A leucine near the C-terminus of a phage head-tail connector protein from Bacillaceae lay at the centre of this binding site, flanked by basic residues in a loop that followed a short stretch of helix. The binder was a helical miniprotein of 76 residues. All structures and binding effects described here were computed, and only experiment could confirm them.

Target sequence, possibly one domain of the protein: MEVQQVKDILTIKNDKHDVYLTAVLPLFEEKIKKRANNRFLNKDGTEELPVDLQHTLAKWIEWDMNTKAGLESRRMGDVSYNYDNEMPDFVKRDIAPHRKLRFV

Starting binder: SKEYKKLEKEADDLFNELLKNPSAKNVKRVYDKIQEIMLKIYFVLKDPKELDEAFDRIFKGFNKGYKVYLKAKASQ

Backbone model:
């Protein structure tokens, strides 16, 4: 999935987030494929997320951008939040019907 | 829910069948049927945490039988 596809789904019309999107998009896509135990292979051997997971990936990126902005705002107090790259529950739920059993 | 409990029992019965007869044919049959049950569970369990826990239990149950199959194959 490409940065421009994410920008189209999220209606991002500028380049302000391009460095961030370039960095996180391949990481989040790989996490989806690994959690699903599914490479989503086309007949030609290329990997392509189904359309519902393409939208989920874009929504995950949007959530991550908003969460990081919220984390910075909350750090003004005494409370520290550990926001790692953990997959949100709505992403896990959307992956569920695509999951394949792992043999090992 | 009653529907989830039925699906959980159906999965457990399949895992027990695999433990009793851990053949390559049975591994494939149980794998395919468990994939169908996982999809049905997805439609029954709406809470993401409950769904994740249910799938983890299913993965553990299948892998227990699969490990028995691997040991039996290695002994041949």
């Amino acid at each position: 999935m490409e940065v421009q596809q994410v920008k189209d789904i999220l209606t991002i019309k500028n380049d302000k987030h391009d460095v961030y999107l370039t960095a996180v998009l391949p990481l989040f896509e790989e996490k989806i494929k690994k959690r699903a135990n599914n490479r989503f292979l086309n007949k030609d051997g290329t990997e392509e997320l189904p359309v519902d997971l393409q939208h989920t990936l874009a929504k995950w990126i949007e959530w991550d951008m908003n969460t990081k902005a919220g984390l910075e705002s909350r750090r003004m107090g005494d409370v520290s939040y550990n926001y790692d790259n953990e997959m949100p529950d709505f992403v896990k739920r959307d992956i569920a019907p695509h999951r394949k059993l792992r043999f090992v | 829910s009653k529907e989830y409990k039925k699906l959980e029992k159906e999965a457990d019965d399949l895992f027990n069948e695999l433990l009793k007869n851990p053949s390559a044919k049975n591994v494939k049959r149980v794998y395919d049927k468990i994939q169908e049950i996982m999809l049905k569970i997805y439609f029954v369990l709406k809470d993401p945490k409950e769904l994740d826990e249910a799938f983890d239990r299913i993965f553990k149950g299948f892998n227990k039988g699969y490990k028995v199959y691997l040991k039996a194959k290695a002994s041949q």

The binder's second and third helices met the target's loop, from Arg99 to Val104, with Leu101 between them. The turn joining those helices lay near the target's Asp89 and Arg93. Each variant was made from, and compared with, the best design so far, called the template.

The first substitution, Pro48Thr, replaced a proline in the binder's third helix that rested against the target's Asp89 and Arg93. The variant was a better predicted binder and became the template. Thr48 touched Asp89, and the binder's Tyr42 gained a backbone hydrogen bond to Arg93, although its Leu51 eased away from Ala96. Removing the rigid proline may have let the turn settle more favorably.

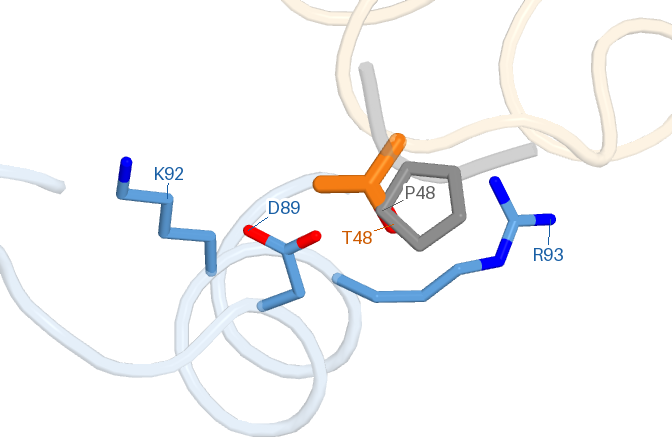
Pro48Thr beside the target's Asp89, Lys92 and Arg93, with the old side chain in gray, the new one in orange and target residues in blue. Here and below, any dashes link polar atoms that lie close in one sampled model; a bond that most other predictions lack is treated as absent in the text.

Ile34, in the binder's second helix, leaned on the target's Leu101 and was shortened by Ile34Ala. The result was a better predicted binder, and the alanine was kept. It scarcely reached Leu101, so no new contact explained the gain; perhaps the branched isoleucine had crowded its surroundings.

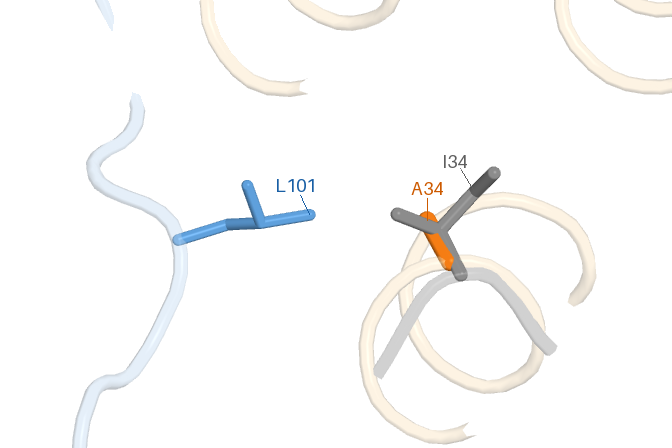
Ile34Ala next to the target's Leu101.

One helical turn along, Met38Ile altered another binder residue in contact with the target's Leu101. This variant was a far poorer predicted binder. Ile38 still touched Leu101, and the binder's Leu51 now met Arg93, so the contacts did little to explain the loss. A flexible methionine may have fitted where a β-branched side chain could not.

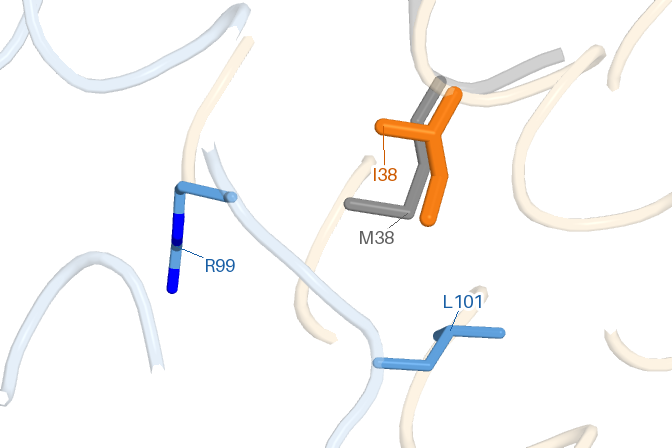
Met38Ile with the target's Arg99 and Leu101.

The next variant combined Lys46Glu, Leu51Glu and Phe62Tyr. In the template, Lys46 sat near the like charge of the target's Arg93, Leu51 grazed Arg93 and Ala96, and Phe62 lay against Leu101 and Phe103. Together they gave a poorer predicted binder. Neither glutamate formed a salt bridge, and Tyr62 hydrogen-bonded to Arg102 in place of the old hydrophobic contacts. The binder's Phe55 gained contacts with the loop, but Tyr31 lost its hydrogen bond to Leu101 and its contact with Phe103, and Met38 left Leu101. The loop appeared to have shifted, though no single substitution could be blamed.

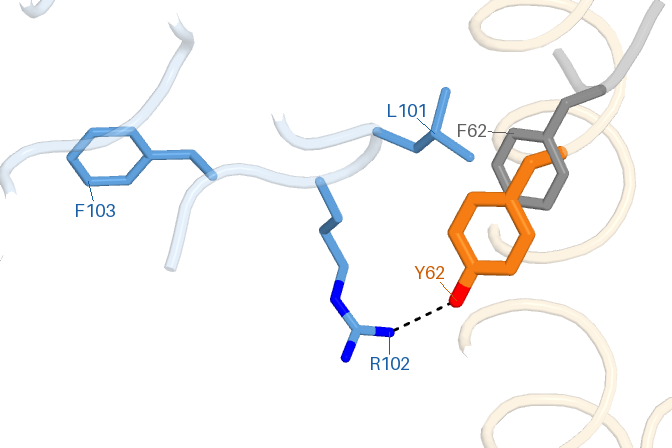
Phe62Tyr with the target's Leu101, Arg102 and Phe103.

Tyr31Phe, Tyr66Ala and Leu70Arg were then made together. The binder's Tyr31 hydrogen-bonded to the backbone of the target's Leu101 and touched Leu101 and Phe103; Tyr66 covered Phe103 and Val104; Leu70 had no lasting partner. The combination was a far poorer predicted binder, and no reliable bound arrangement emerged. Losing the Tyr31 hydroxyl or the Tyr66 ring could each have mattered, but the effects were not separated.

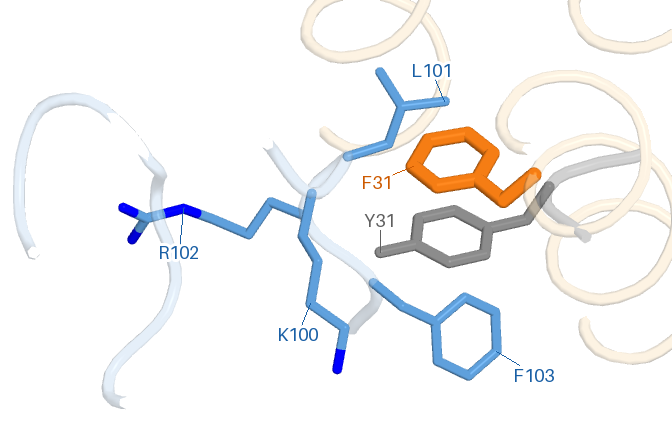
Tyr31Phe beside the target's Lys100, Leu101, Arg102 and Phe103.

Phe62Leu, made alone, exchanged the binder's ring against the target's Leu101 and Phe103 for a smaller aliphatic group. A far poorer predicted binder resulted, which could not be placed on the target with confidence. In this template, the broad face of phenylalanine was probably needed to support both hydrophobic residues.

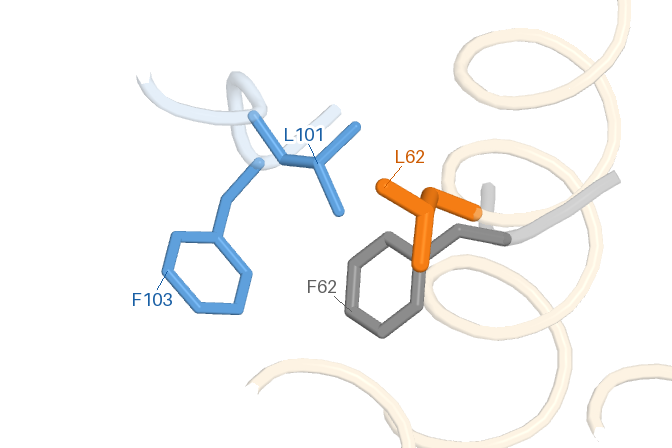
Phe62Leu, with the variant laid onto the earlier design's pose, near the target's Leu101 and Phe103.

Phe59Ala removed a neighboring ring on the third helix, one that by now rested on the target's Arg102. This made a better predicted binder, which became the template. Ala59 only brushed Leu101, while the binder's Asn63 gained a contact with Phe103. The bulky ring may have kept the end of the target's loop from lying close to the helix.

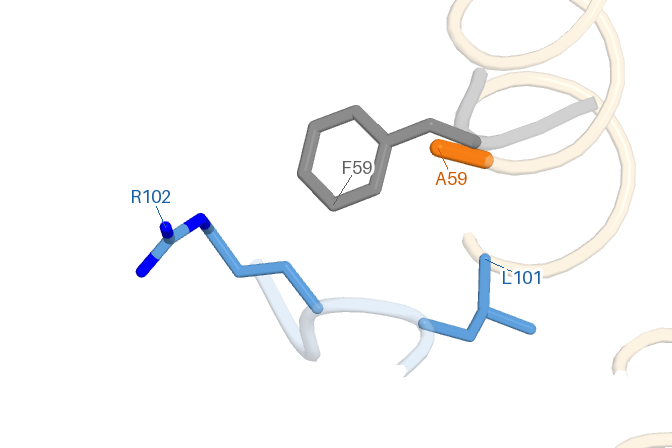
Phe59Ala with the target's Leu101 and Arg102.

Ala59Glu then put a negative charge in place of that alanine, with its faint contact to the target's Leu101. The variant was an essentially unchanged predicted binder, and alanine stayed. Glu59 touched Leu101 and made both a salt bridge and a hydrogen bond to the backbone at Arg102, while the binder's Asp56 paired with Arg99. The cost of desolvating and ordering a long charged side chain may have offset these gains.

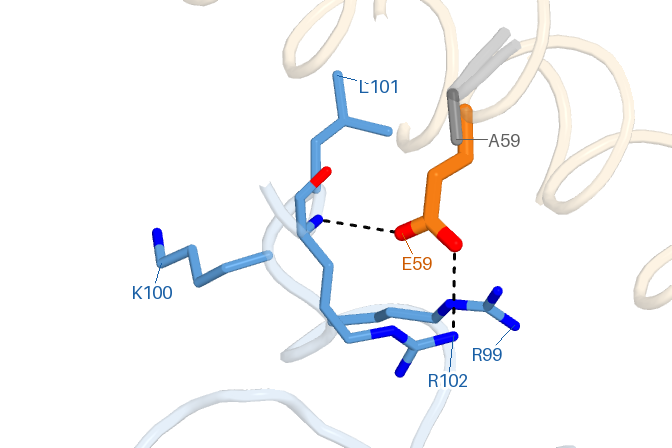
Ala59Glu among the target's Arg99, Lys100, Leu101 and Arg102.

Gln35Lys changed a second-helix residue that hydrogen-bonded to the target's backbone at Arg99 and Leu101 and lay against Lys100 and Leu101. It produced a far poorer predicted binder. Lys35 kept only the Leu101 contact; the binder's Tyr31 also lost its hydrogen bond, and Leu39 parted from Pro97. An amide can both donate and accept hydrogen bonds, whereas lysine only donates, and its charge was probably unwelcome beside so basic a loop.

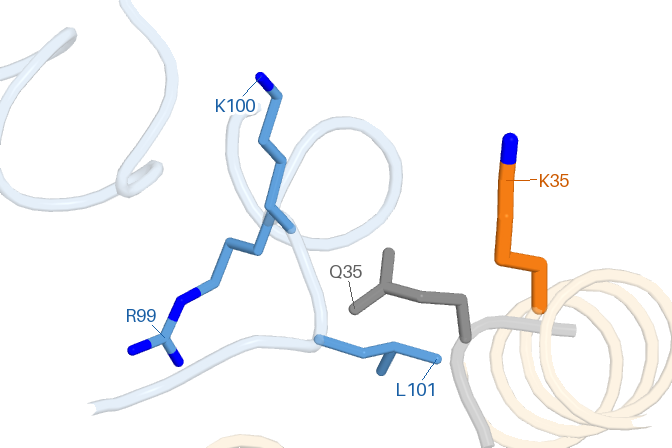
Gln35Lys with the target's Arg99, Lys100 and Leu101.

Asp13Glu lengthened a residue in the binder's first helix that had no persistent contact with the target. The variant was a comparable predicted binder and was not kept. Glu13 likewise stayed clear of the target, consistent with a conservative change away from the interface.

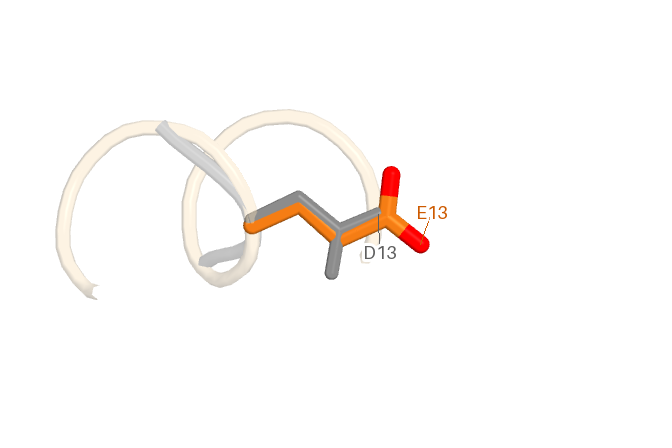
Asp13Glu, with no target residue near enough to be drawn.

Thr48Tyr, Leu51Trp and Phe62Trp enlarged three side chains of the third helix. Thr48 had touched the target's Asp89 and Lys92, Leu51 had skimmed Arg93 and Ala96, and Phe62 had covered Leu101 and Phe103. The variant was a far poorer predicted binder. Tyr48 added a contact with Arg93, Trp51 reached Ala96, and Trp62 hydrogen-bonded to the Arg102 backbone. However, the binder's Tyr42 and Leu45 lost their backbone hydrogen bonds to Arg93, and Met38 lost Leu101. The combined bulk may have displaced the turn.

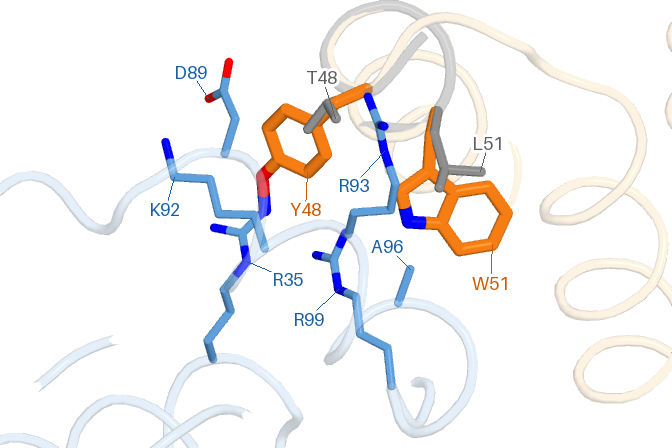
Thr48Tyr and Leu51Trp near the target's Arg35, Asp89, Lys92, Arg93, Ala96 and Arg99.

Another variant carried Lys46Leu, Asp56Glu and Tyr66Glu. The binder's Lys46 had made a backbone hydrogen bond to the target's Arg93 despite their like charges, Asp56 had barely reached Arg99, and Tyr66 had lain on Phe103. This was a poorer predicted binder. Leu46 hardly met Arg93, while Glu56 and Glu66 formed salt bridges with Arg99 and Arg102, respectively. As in the variant containing Phe62Tyr, Tyr31 moved toward Arg102, giving up Phe103 and its hydrogen bond to Leu101, and Met38 lost Leu101. The new ion pairs apparently did not repay that rearrangement.

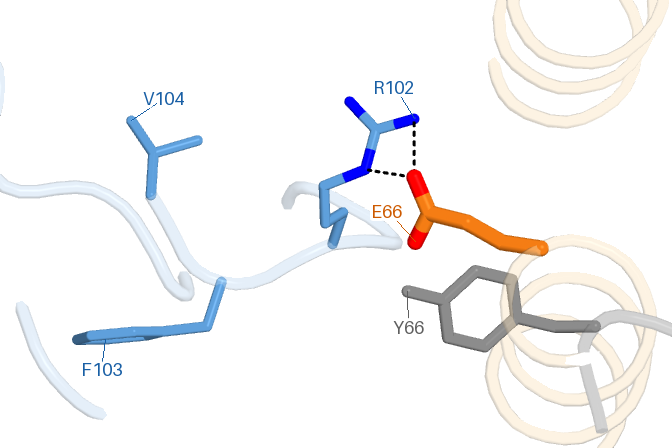
Tyr66Glu with the target's Arg102, Phe103 and Val104.

Leu51Gln placed a polar side chain where the binder's leucine made only glancing contact with the target's Arg93 and Ala96. The variant was a far poorer predicted binder. Gln51 still grazed Ala96, but Tyr42 and Leu45 lost their backbone hydrogen bonds to Arg93. Leucine had probably braced the binder's own turn, a role consistent with the loss of the same bonds in the Trp51 variant.

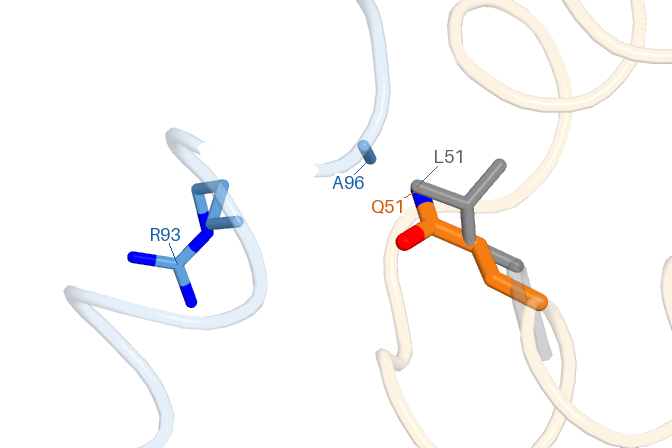
Leu51Gln beside the target's Arg93 and Ala96.

Asn16Asp, Ala59Asp and Val68Ala came next. Of the binder residues replaced, only Ala59 touched the target, lightly, at Leu101. The variant was a better predicted binder, and all three substitutions entered the template. Asp59 formed salt bridges with Arg99 and Arg102 and hydrogen-bonded to the Arg102 backbone. The binder's Asp56 took over from Asp52 in pairing with Arg99, and Gln35 lost its packing against Leu101. Aspartate, shorter than glutamate, may have sat better between the arginines. Asp16 and Ala68 stayed off the target, but a contribution from them could not be excluded.

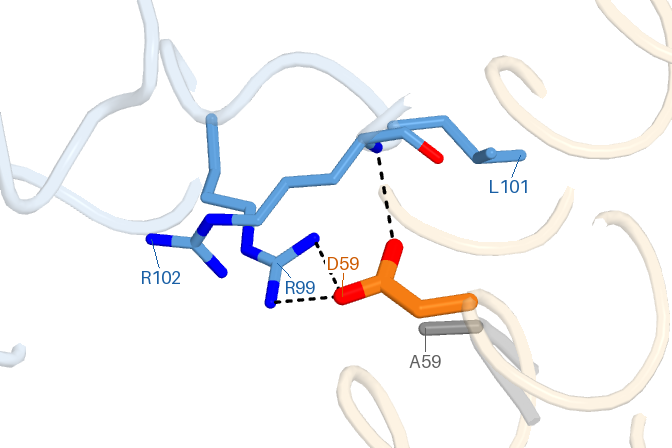
Ala59Asp with the target's Arg99, Leu101 and Arg102.

Ala34Glu lengthened the binder's alanine at the fringe of the target's Leu101. The variant was neither a better nor a poorer predicted binder, so alanine remained. Both Glu34 and the binder's Gln35 now lay against Leu101. With isoleucine disfavored and glutamate tolerated, branching may have mattered more here than length.

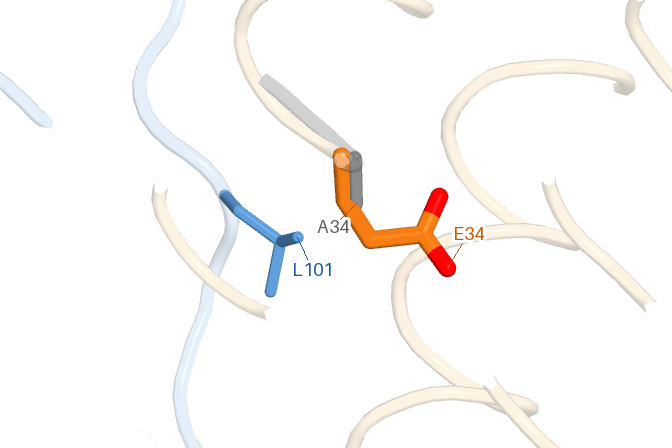
Ala34Glu next to the target's Leu101.

Phe55Tyr, Asp59Ala and Phe62Leu altered successive turns of the third helix. Phe55 had rested on the target's Ala96 and Arg99, Asp59 had bridged Arg99 and Arg102, and Phe62 had met Leu101 and Phe103. The outcome was a poorer predicted binder. Tyr55 hydrogen-bonded to the backbone of Lys100 and Arg102, but the salt bridges from binder positions 56 and 59 vanished, as did the contacts of Met38. Leu62 retained Leu101 and Phe103, so leucine's earlier effect seemed to depend on context. The lost ion pairs were a plausible cause, though not an isolated one.

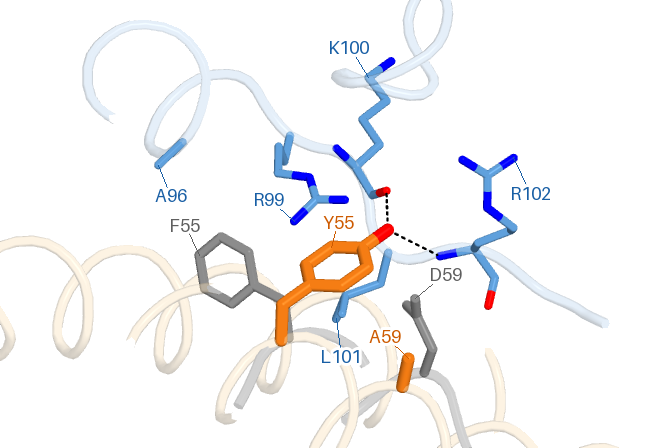
Phe55Tyr and Asp59Ala along the target's Ala96, Arg99, Lys100, Leu101 and Arg102.

Lys67Arg changed a third-helix residue that just reached the target's Val104. It yielded a poorer predicted binder. Arg67 was equally peripheral, yet the binder's Asp59 no longer pressed against Arg102 and Asn63 left Phe103, while Gln35 and Asp52 regained earlier contacts. The end of the loop may have loosened, for reasons the contacts did not reveal.

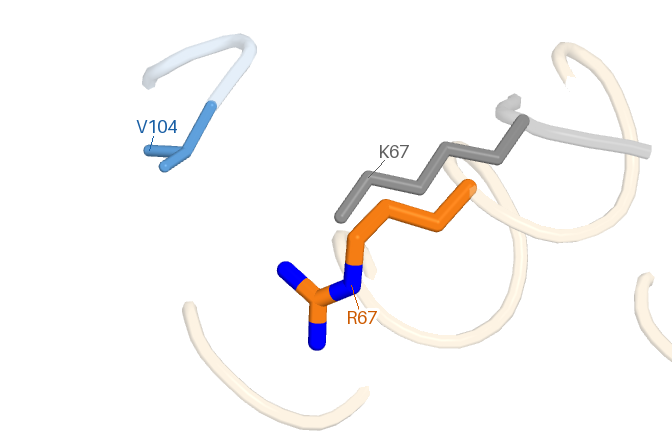
Lys67Arg near the target's Val104.

Lys46Arg preserved the positive charge in the binder's turn, close to the target's Arg93. The variant was a similar predicted binder and was not adopted. The like charges remained neighbors, and new contacts from the binder's Thr48 to Arg93 and Leu51 to Ala96 brought no evident benefit.

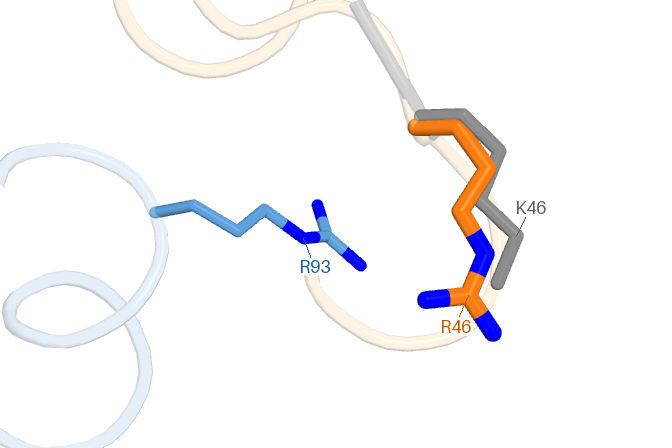
Lys46Arg beside the target's Arg93.

The best design was therefore the template carrying Asn16Asp, Ile34Ala, Pro48Thr, Phe59Asp and Val68Ala. It was a far better predicted binder than the starting design, with a confidently modelled interface.

Final binder: SKEYKKLEKEADDLFDELLKNPSAKNVKRVYDKAQEIMLKIYFVLKDTKELDEAFDRIDKGFNKGYKAYLKAKASQ

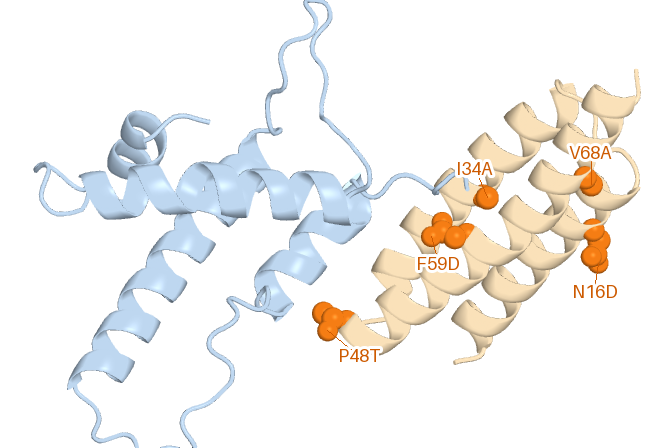
The final complex, with the target in pale blue, the binder in pale orange and the side chains that differ from the start as orange spheres.

The predictions favored a binder that enclosed the target's Leu101 and Phe103 while hydrogen-bonding to the loop's backbone. The clearest requirements were an amide at binder position 35, a flexible methionine at 38 and phenylalanine at 62. Tyr31, Phe55 and Tyr66 completed this surface, although they were changed only in combination, and Asn63 bonded to the backbone of the target's Arg102 and Val104. Position 34 was well served by alanine. Position 59 favored a small residue over a ring, and in the best design its aspartate joined Asp52 and Asp56 in facing the target's Arg35, Arg99 and Arg102. Near the turn, Thr48 and a hydrophobic Leu51 accompanied the backbone hydrogen bonds from Tyr42 and Leu45 to the target's Arg93.

The predictions disfavored β-branching at binder positions 34 and 38, lysine at 35, glutamine at 51, arginine at 67 and combined bulk at 48, 51 and 62. Added salt bridges did not by themselves improve predicted binding, and variants that gained them or other polar contacts while loosening the hold on the target's Leu101 backbone or on Arg93 fared worse.